User: The target is Secreted protein, possibly just one domain of it: MRLTSLILALLPLSVTAAPVSWSSVEGNWQVVSVAVKAQPGQTYIARDPLFMGARLAFRPDGITWLRGTSERSINPATDNCRSKPRLTAANGSQQDADFRFKYGFNVMCGKNAWGPAPGAVLSILADGNARLFWDGAQLSLRRIK
The starting minibinder is: SHKEEAREAFRRAVAAIGEYSEEEFERILERRRAYGRLLGEDEDEVERELEKARRLYREAKAR

Here is the predicted structure of the unmutated complex.
Amino acid sequence: MRLTSLILALLPLSVTAAPVSWSSVEGNWQVVSVAVKAQPGQTYIARDPLFMGARLAFRPDGITWLRGTSERSINPATDNCRSKPRLTAANGSQQDADFRFKYGFNVMCGKNAWGPAPGAVLSILADGNARLFWDGAQLSLRRIK
Amino acid sequence: SHKEEAREAFRRAVAAIGEYSEEEFERILERRRAYGRLLGEDEDEVERELEKARRLYREAKAR
């Protein structure tokens, strides 16, 4: 009988969040769904018409809310990022049971967090879509173009 | 309906009205106004609702 126990020693692979470069998420994205958590101060609604269909441009030099954004309560001049964006790991504390982030990245705008407090968190899904926590809402993003 | 959802979200926010900074509170009011416009609510009724919320906020912040 061969030593089958040696084969089983390969079972555990530690899975850690690999660094995700900003360049890997650059492009145009569209909001295709909105989920919300009922809590004080969070007044967005499910399938919020202020977000649905809004577009984001992730660029090497910034982040811009595009076509459809002017129809929202979001102020494009304050919601855009005009500095080099960066992703930093948001391990552990980003497992929000309501939004089900497993591995997310804080979106930085230069030295500061992008978006209203506590900042935006981006998660890239296996199918190439994304989820963005932004101002207390979870936005489902699909890459366009 | 979105109208009912927006009203419920605003009632929930008003129930915790003392917890907000002025900046947070003003964003909440602006969102309520935006939904009123988007969803075709009576503008005067929405503004009265916002005025009542401002009064409650001032009372909650008074020492």

Reply: Nothing here is measured; every structure and every effect on binding is a model's prediction.

User: What would you expect mutating the binder's histidine 2 to valine to do to binding?

Reply: Probably strengthen it, so this mutant becomes the running best. Val2 rests against the target's Ile45 and Pro49 as histidine does, and a nonpolar side chain may suit that hydrophobic pair better. Other contacts shift too, with binder Glu30 gaining a hydrogen bond to target Asn75.

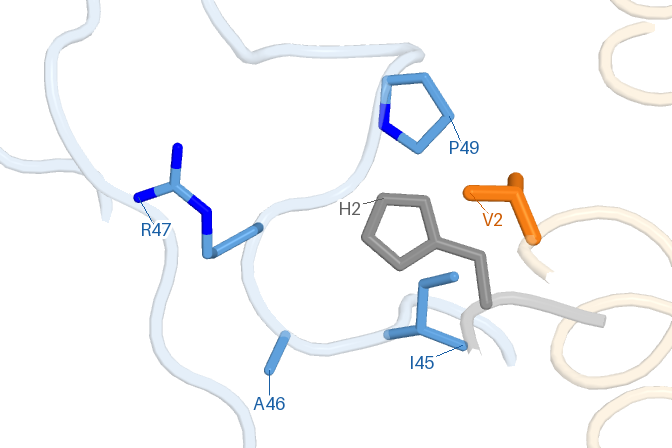
Histidine 2 to valine, with the old side chain gray, the new one orange, and target residues, including Ile45 and Pro49, blue. These views use one predicted model apiece and draw its polar contacts as dashes; the description keeps to bonds found in a majority of the models.

User: What is the net effect of alanine 9 to histidine with arginine 31 to histidine?

Reply: A large predicted loss in binding, with no reliable pose. In the running best, Ala9 touches target Thr43, while Arg31 hydrogen-bonds to the target's Thr43 and Gly41 backbone, lies against Tyr44 and forms a salt bridge with Asp135. Either crowding at position 9 or disrupting that network could be responsible.

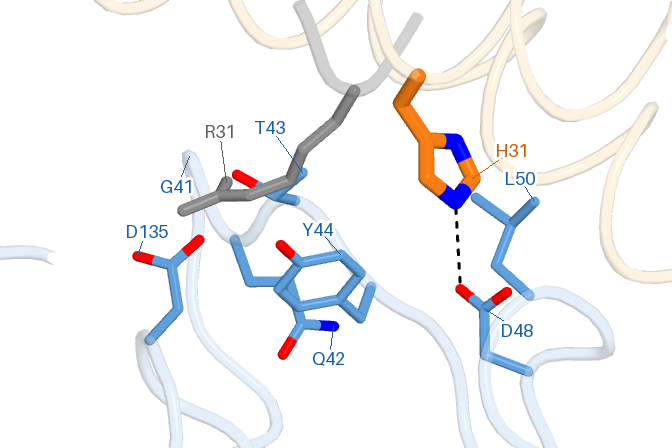
Arginine 31 to histidine, with target Gly41, Thr43, Tyr44 and Asp135.

User: Does the tyrosine 35 to phenylalanine mutant bind more or less avidly than the running best?

Reply: Far less avidly, by prediction, and it cannot be placed with confidence. Tyr35 contacts target Asp48 and Leu50 and hydrogen-bonds to Asp48 and the Thr43 backbone. Phenylalanine lacks only the hydroxyl, which suggests that this site needs a hydrogen-bonding group.

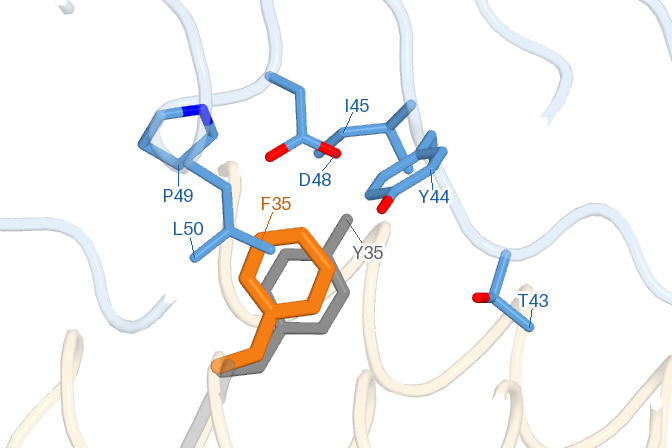
Tyrosine 35 to phenylalanine, overlaid on the earlier pose, with target Thr43, Asp48 and Leu50.

User: What should glutamate 30 to lysine do to binding strength?

Reply: Weaken it, the model predicts, so Glu30 stays. Its hydrogen bond to target Asn75 gives way to a glancing contact from lysine. Losing that bond, or adding positive charge near the binder's Arg27 and Arg31, may explain the decline.

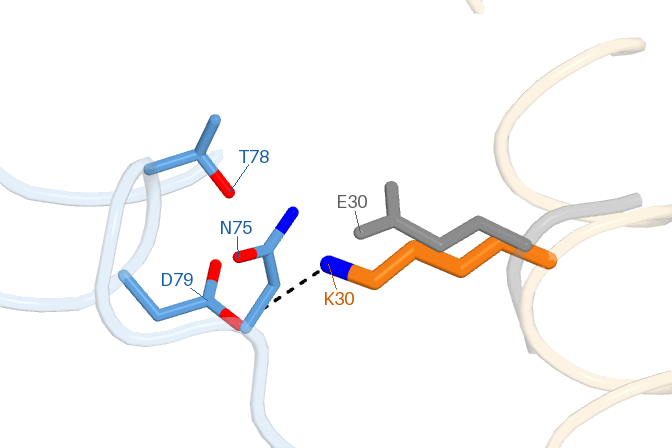
Glutamate 30 to lysine, with target Asn75, Thr78 and Asp79.

User: What is the net effect of valine 2 to glutamine with leucine 39 to phenylalanine?

Reply: A predicted gain in binding, and both are carried forward. Gln2 keeps the contacts with target Ile45 and Pro49 and adds a hydrogen bond to the Arg47 backbone. Phe39 grazes Pro49, whereas Leu39 has no consistent contact. The bond from binder Glu30 to target Asn75 disappears, so it seems dispensable. Neither mutation can be credited alone.

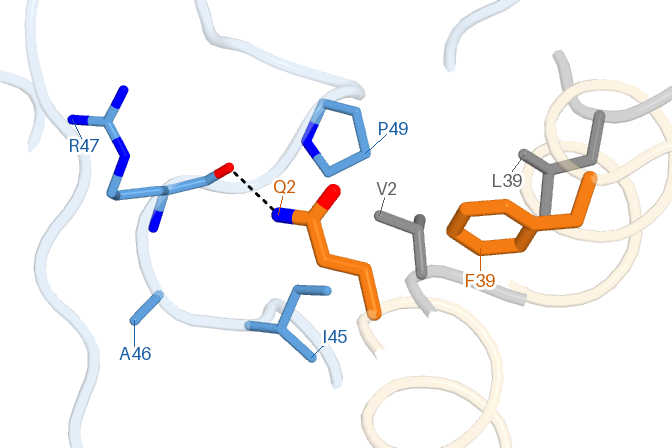
Valine 2 to glutamine and leucine 39 to phenylalanine, with target Ile45, Arg47 and Pro49.

User: With arginine 31 to serine and alanine 34 to methionine, is binding tighter or looser?

Reply: Much looser in the prediction, with no convincing pose. Serine is probably too short to reproduce Arg31's network, and methionine adds bulk where Ala34 meets target Leu50. This mutant cannot separate the two effects.

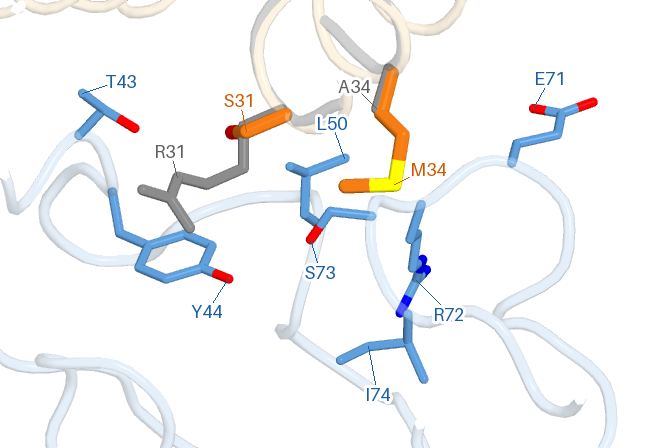
Arginine 31 to serine and alanine 34 to methionine, overlaid on the earlier pose, with target Thr43, Tyr44 and Leu50.

User: What would you expect from arginine 31 to tyrosine?

Reply: Much weaker predicted binding, without a dependable pose. Tyrosine can pack and hydrogen-bond, but it lacks the positive charge that pairs Arg31 with target Asp135, a likely part of the cost.

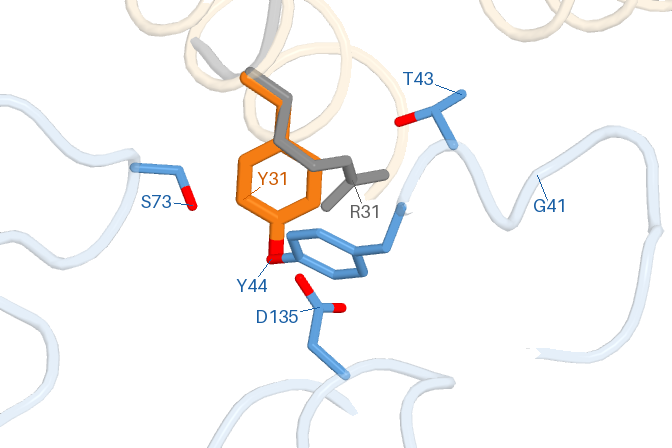
Arginine 31 to tyrosine, overlaid on the earlier pose, with target Gly41, Tyr44 and Asp135.

User: What is the net result of glutamine 2 to arginine with alanine 34 to glycine?

Reply: A large computed loss in binding. On the target, Arg2 retains Ile45 and the Arg47 backbone bond and adds one to the Ala46 backbone, but gives up Pro49. Gly34 loses alanine's contact with target Leu50 and only brushes Arg72 and Ile74. Glycine may also destabilize the binder's second helix, though either mutation could be to blame.

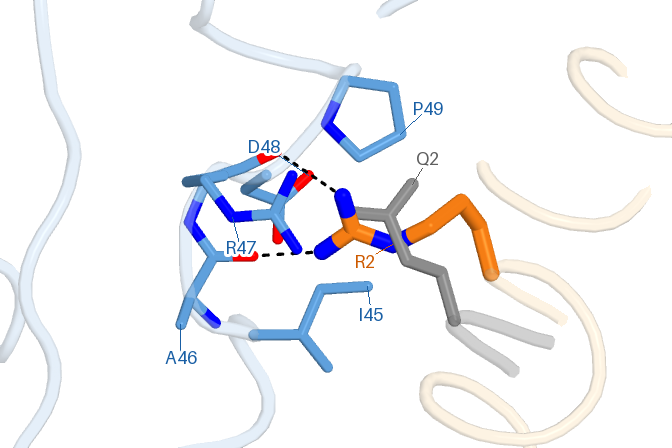
Glutamine 2 to arginine, with target Ile45, Ala46, Arg47 and Pro49.

User: Does the glycine 36 to arginine mutant bind more or less avidly?

Reply: Far less avidly, according to the model, which finds no trustworthy pose. Gly36, in the second helix, has no lasting contact with the target, so the contacts don't explain this.

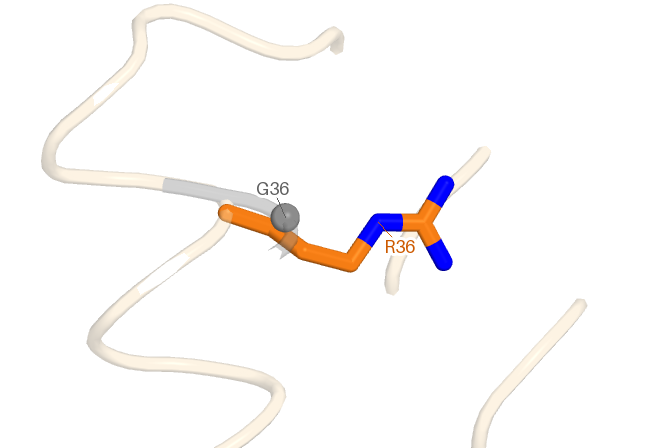
Glycine 36 to arginine, overlaid on the earlier pose, with no target residue near enough to draw.

User: What would tyrosine 35 to histidine do to binding strength?

Reply: It is expected to strengthen binding, and it joins the running best. His35 still contacts target Asp48 and Leu50 and hydrogen-bonds to Asp48, although the Thr43 backbone bond is gone. Taken with the phenylalanine mutant, this points to the Asp48 bond as the one that matters. The contacts don't show why histidine outdoes tyrosine.

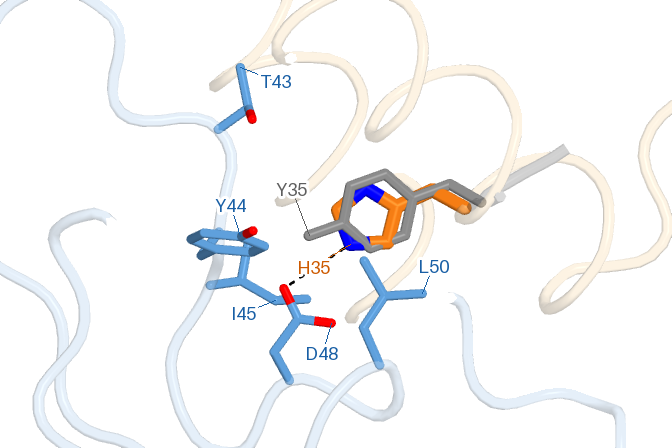
Tyrosine 35 to histidine, with target Thr43, Asp48 and Leu50.

User: What is the net effect of glutamate 19 to aspartate with arginine 27 to alanine?

Reply: A large predicted loss in binding, and a different pose. Arg27 lies against target Pro116 and forms a salt bridge with Asp135; alanine keeps neither contact. Binder residue 19 goes from skimming target Pro40 to skimming Arg47. The missing salt bridge is a plausible cause, but it is not isolated here.

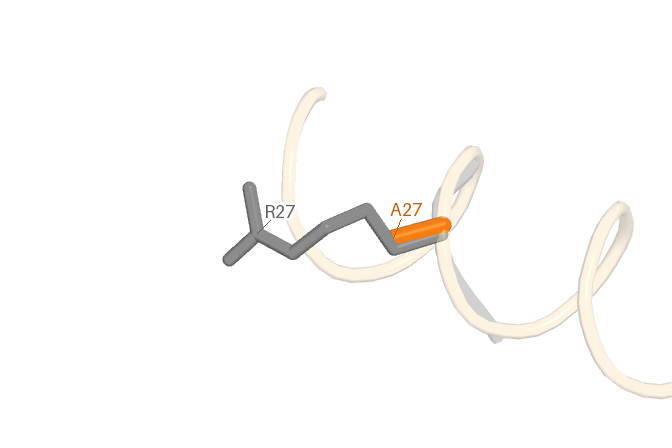
Arginine 27 to alanine, with the old binder overlaid on the new pose and no target residue near enough to draw.

User: Does the arginine 31 to leucine mutant hold the target more or less tightly?

Reply: Far less tightly, as modelled, and its placement is uncertain. Leucine might offer some of arginine's packing against target Thr43 and Tyr44, but its side chain makes neither hydrogen bonds nor salt bridges. Hydrophobic bulk seems insufficient here.

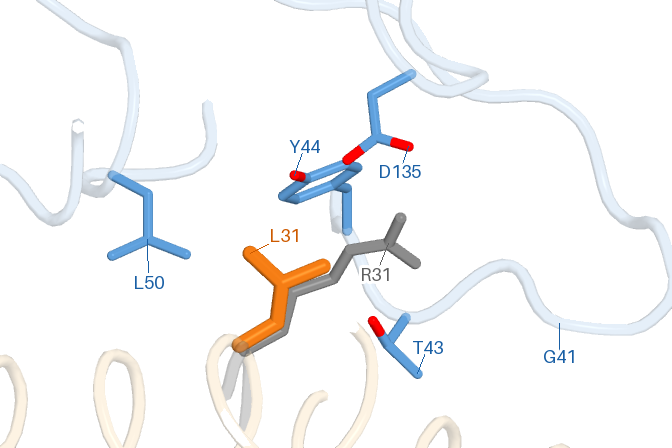
Arginine 31 to leucine, overlaid on the earlier pose, with target Thr43, Tyr44 and Asp135.

User: What would you expect from glutamate 5 to aspartate with arginine 37 to glutamate?

Reply: Much weaker predicted binding, with no credible pose. Glu5 leans on target Ile45, which the shorter aspartate may struggle to reach. Arg37 has no regular target contact, but reversing its charge could disturb the binder itself. Either might contribute.

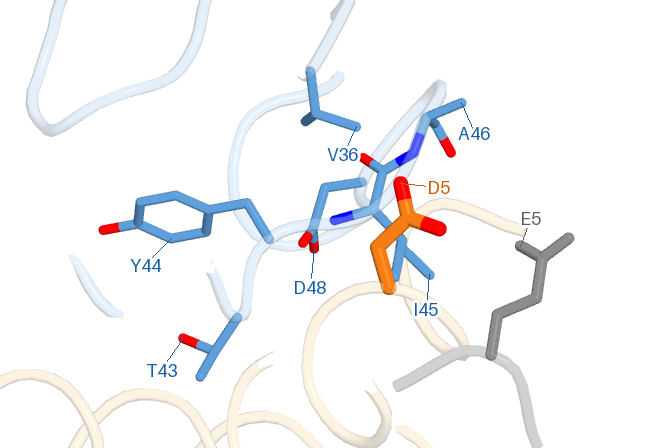
Glutamate 5 to aspartate, overlaid on the earlier pose, with target Thr43, Tyr44 and Ile45.

User: What is the net effect of alanine 34 to arginine?

Reply: A computed gain in binding, making this the running best. Arg34 preserves alanine's contact with target Leu50, reaches Ser73 and forms a salt bridge with Asp79. Its long chain apparently suits the leucine while carrying a positive charge to an acid beyond alanine's reach.

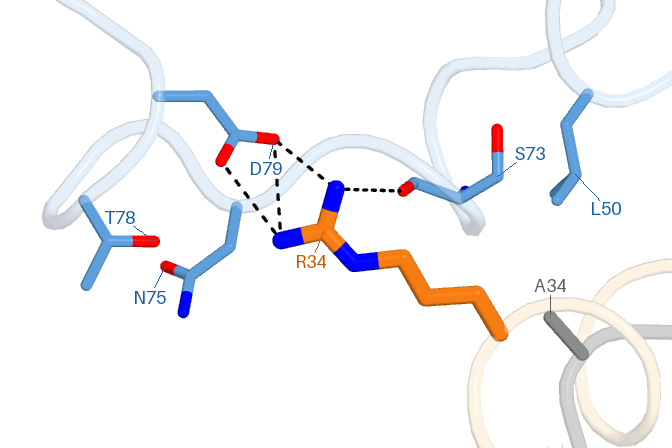
Alanine 34 to arginine, with target Leu50, Ser73 and Asp79.

User: Does the glutamate 5 to tryptophan mutant bind more or less avidly?

Reply: Far less avidly, by prediction. The pose changes: instead of meeting target Ile45, Trp5 contacts the target's Leu50, Arg67 and Gly68 and hydrogen-bonds to the Leu50 backbone. The large ring may not fit the original arrangement.

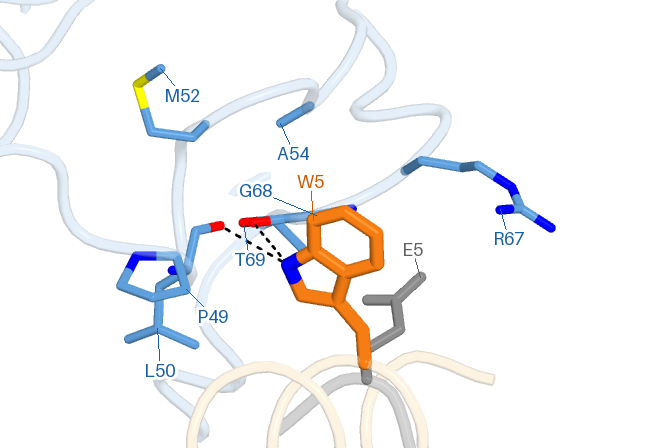
Glutamate 5 to tryptophan, with the old binder overlaid on the new pose, beside target Leu50, Arg67 and Gly68.

User: What should arginine 31 to serine do on its own?

Reply: Greatly weaken predicted binding, leaving no reliable pose. In the running best, Arg31 rests on target Tyr44, hydrogen-bonds to the Gly41 and Asp135 backbones and pairs with Asp135's charge. Serine presumably lacks the necessary reach and charge, and it is damaging even without methionine at position 34.

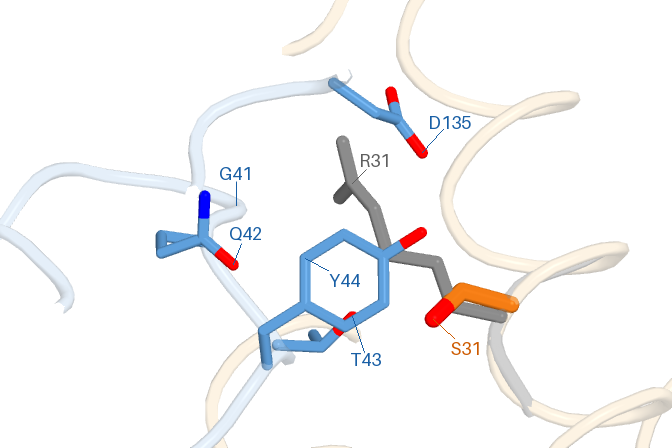
Arginine 31 to serine, overlaid on the earlier pose, with target Gly41, Tyr44 and Asp135.

User: Which design is best overall?

Reply: The one carrying Gln2, Arg34, His35 and Phe39. It is predicted to be far better than the start, with a confidently modelled interface. Its sequence is: SQKEEAREAFRRAVAAIGEYSEEEFERILERRRRHGRLFGEDEDEVERELEKARRLYREAKAR

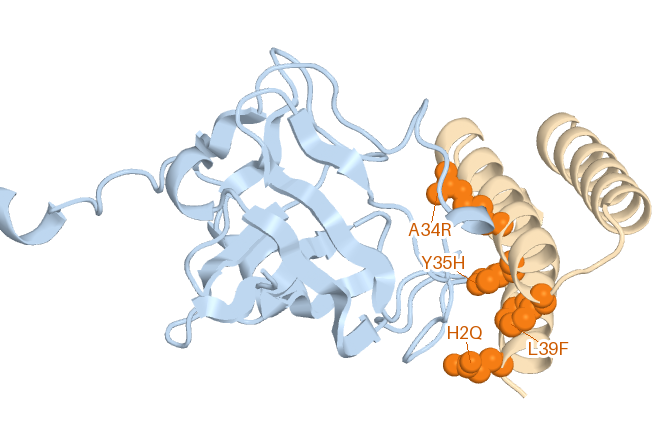
The final complex, with the target pale blue, the binder pale orange and side chains that differ from the start as orange spheres.

User: What does this target want from a binder?

Reply: The predictions favor a second helix that engages three target aspartates: Arg27 and Arg31 pair with Asp135, Arg34 pairs with Asp79, and a ring at position 35, preferably histidine, hydrogen-bonds to Asp48. Alongside, the binder's hydrophobic Leu38 and Phe39 cover target Pro49, with Leu38 also meeting Leu50, while binder Tyr20 and Ile28 sit against target Gly41. On the first helix, Gln2 and Glu5 lie against target Ile45, and the small Ala9 against target Thr43.

The predictions disfavor every tested replacement of binder Arg31, along with phenylalanine at 35, tryptophan at 5, arginine at 36 and, less strongly, lysine at 30. Alanine at 27 and glycine at 34 also look risky, though that evidence comes only from paired mutations.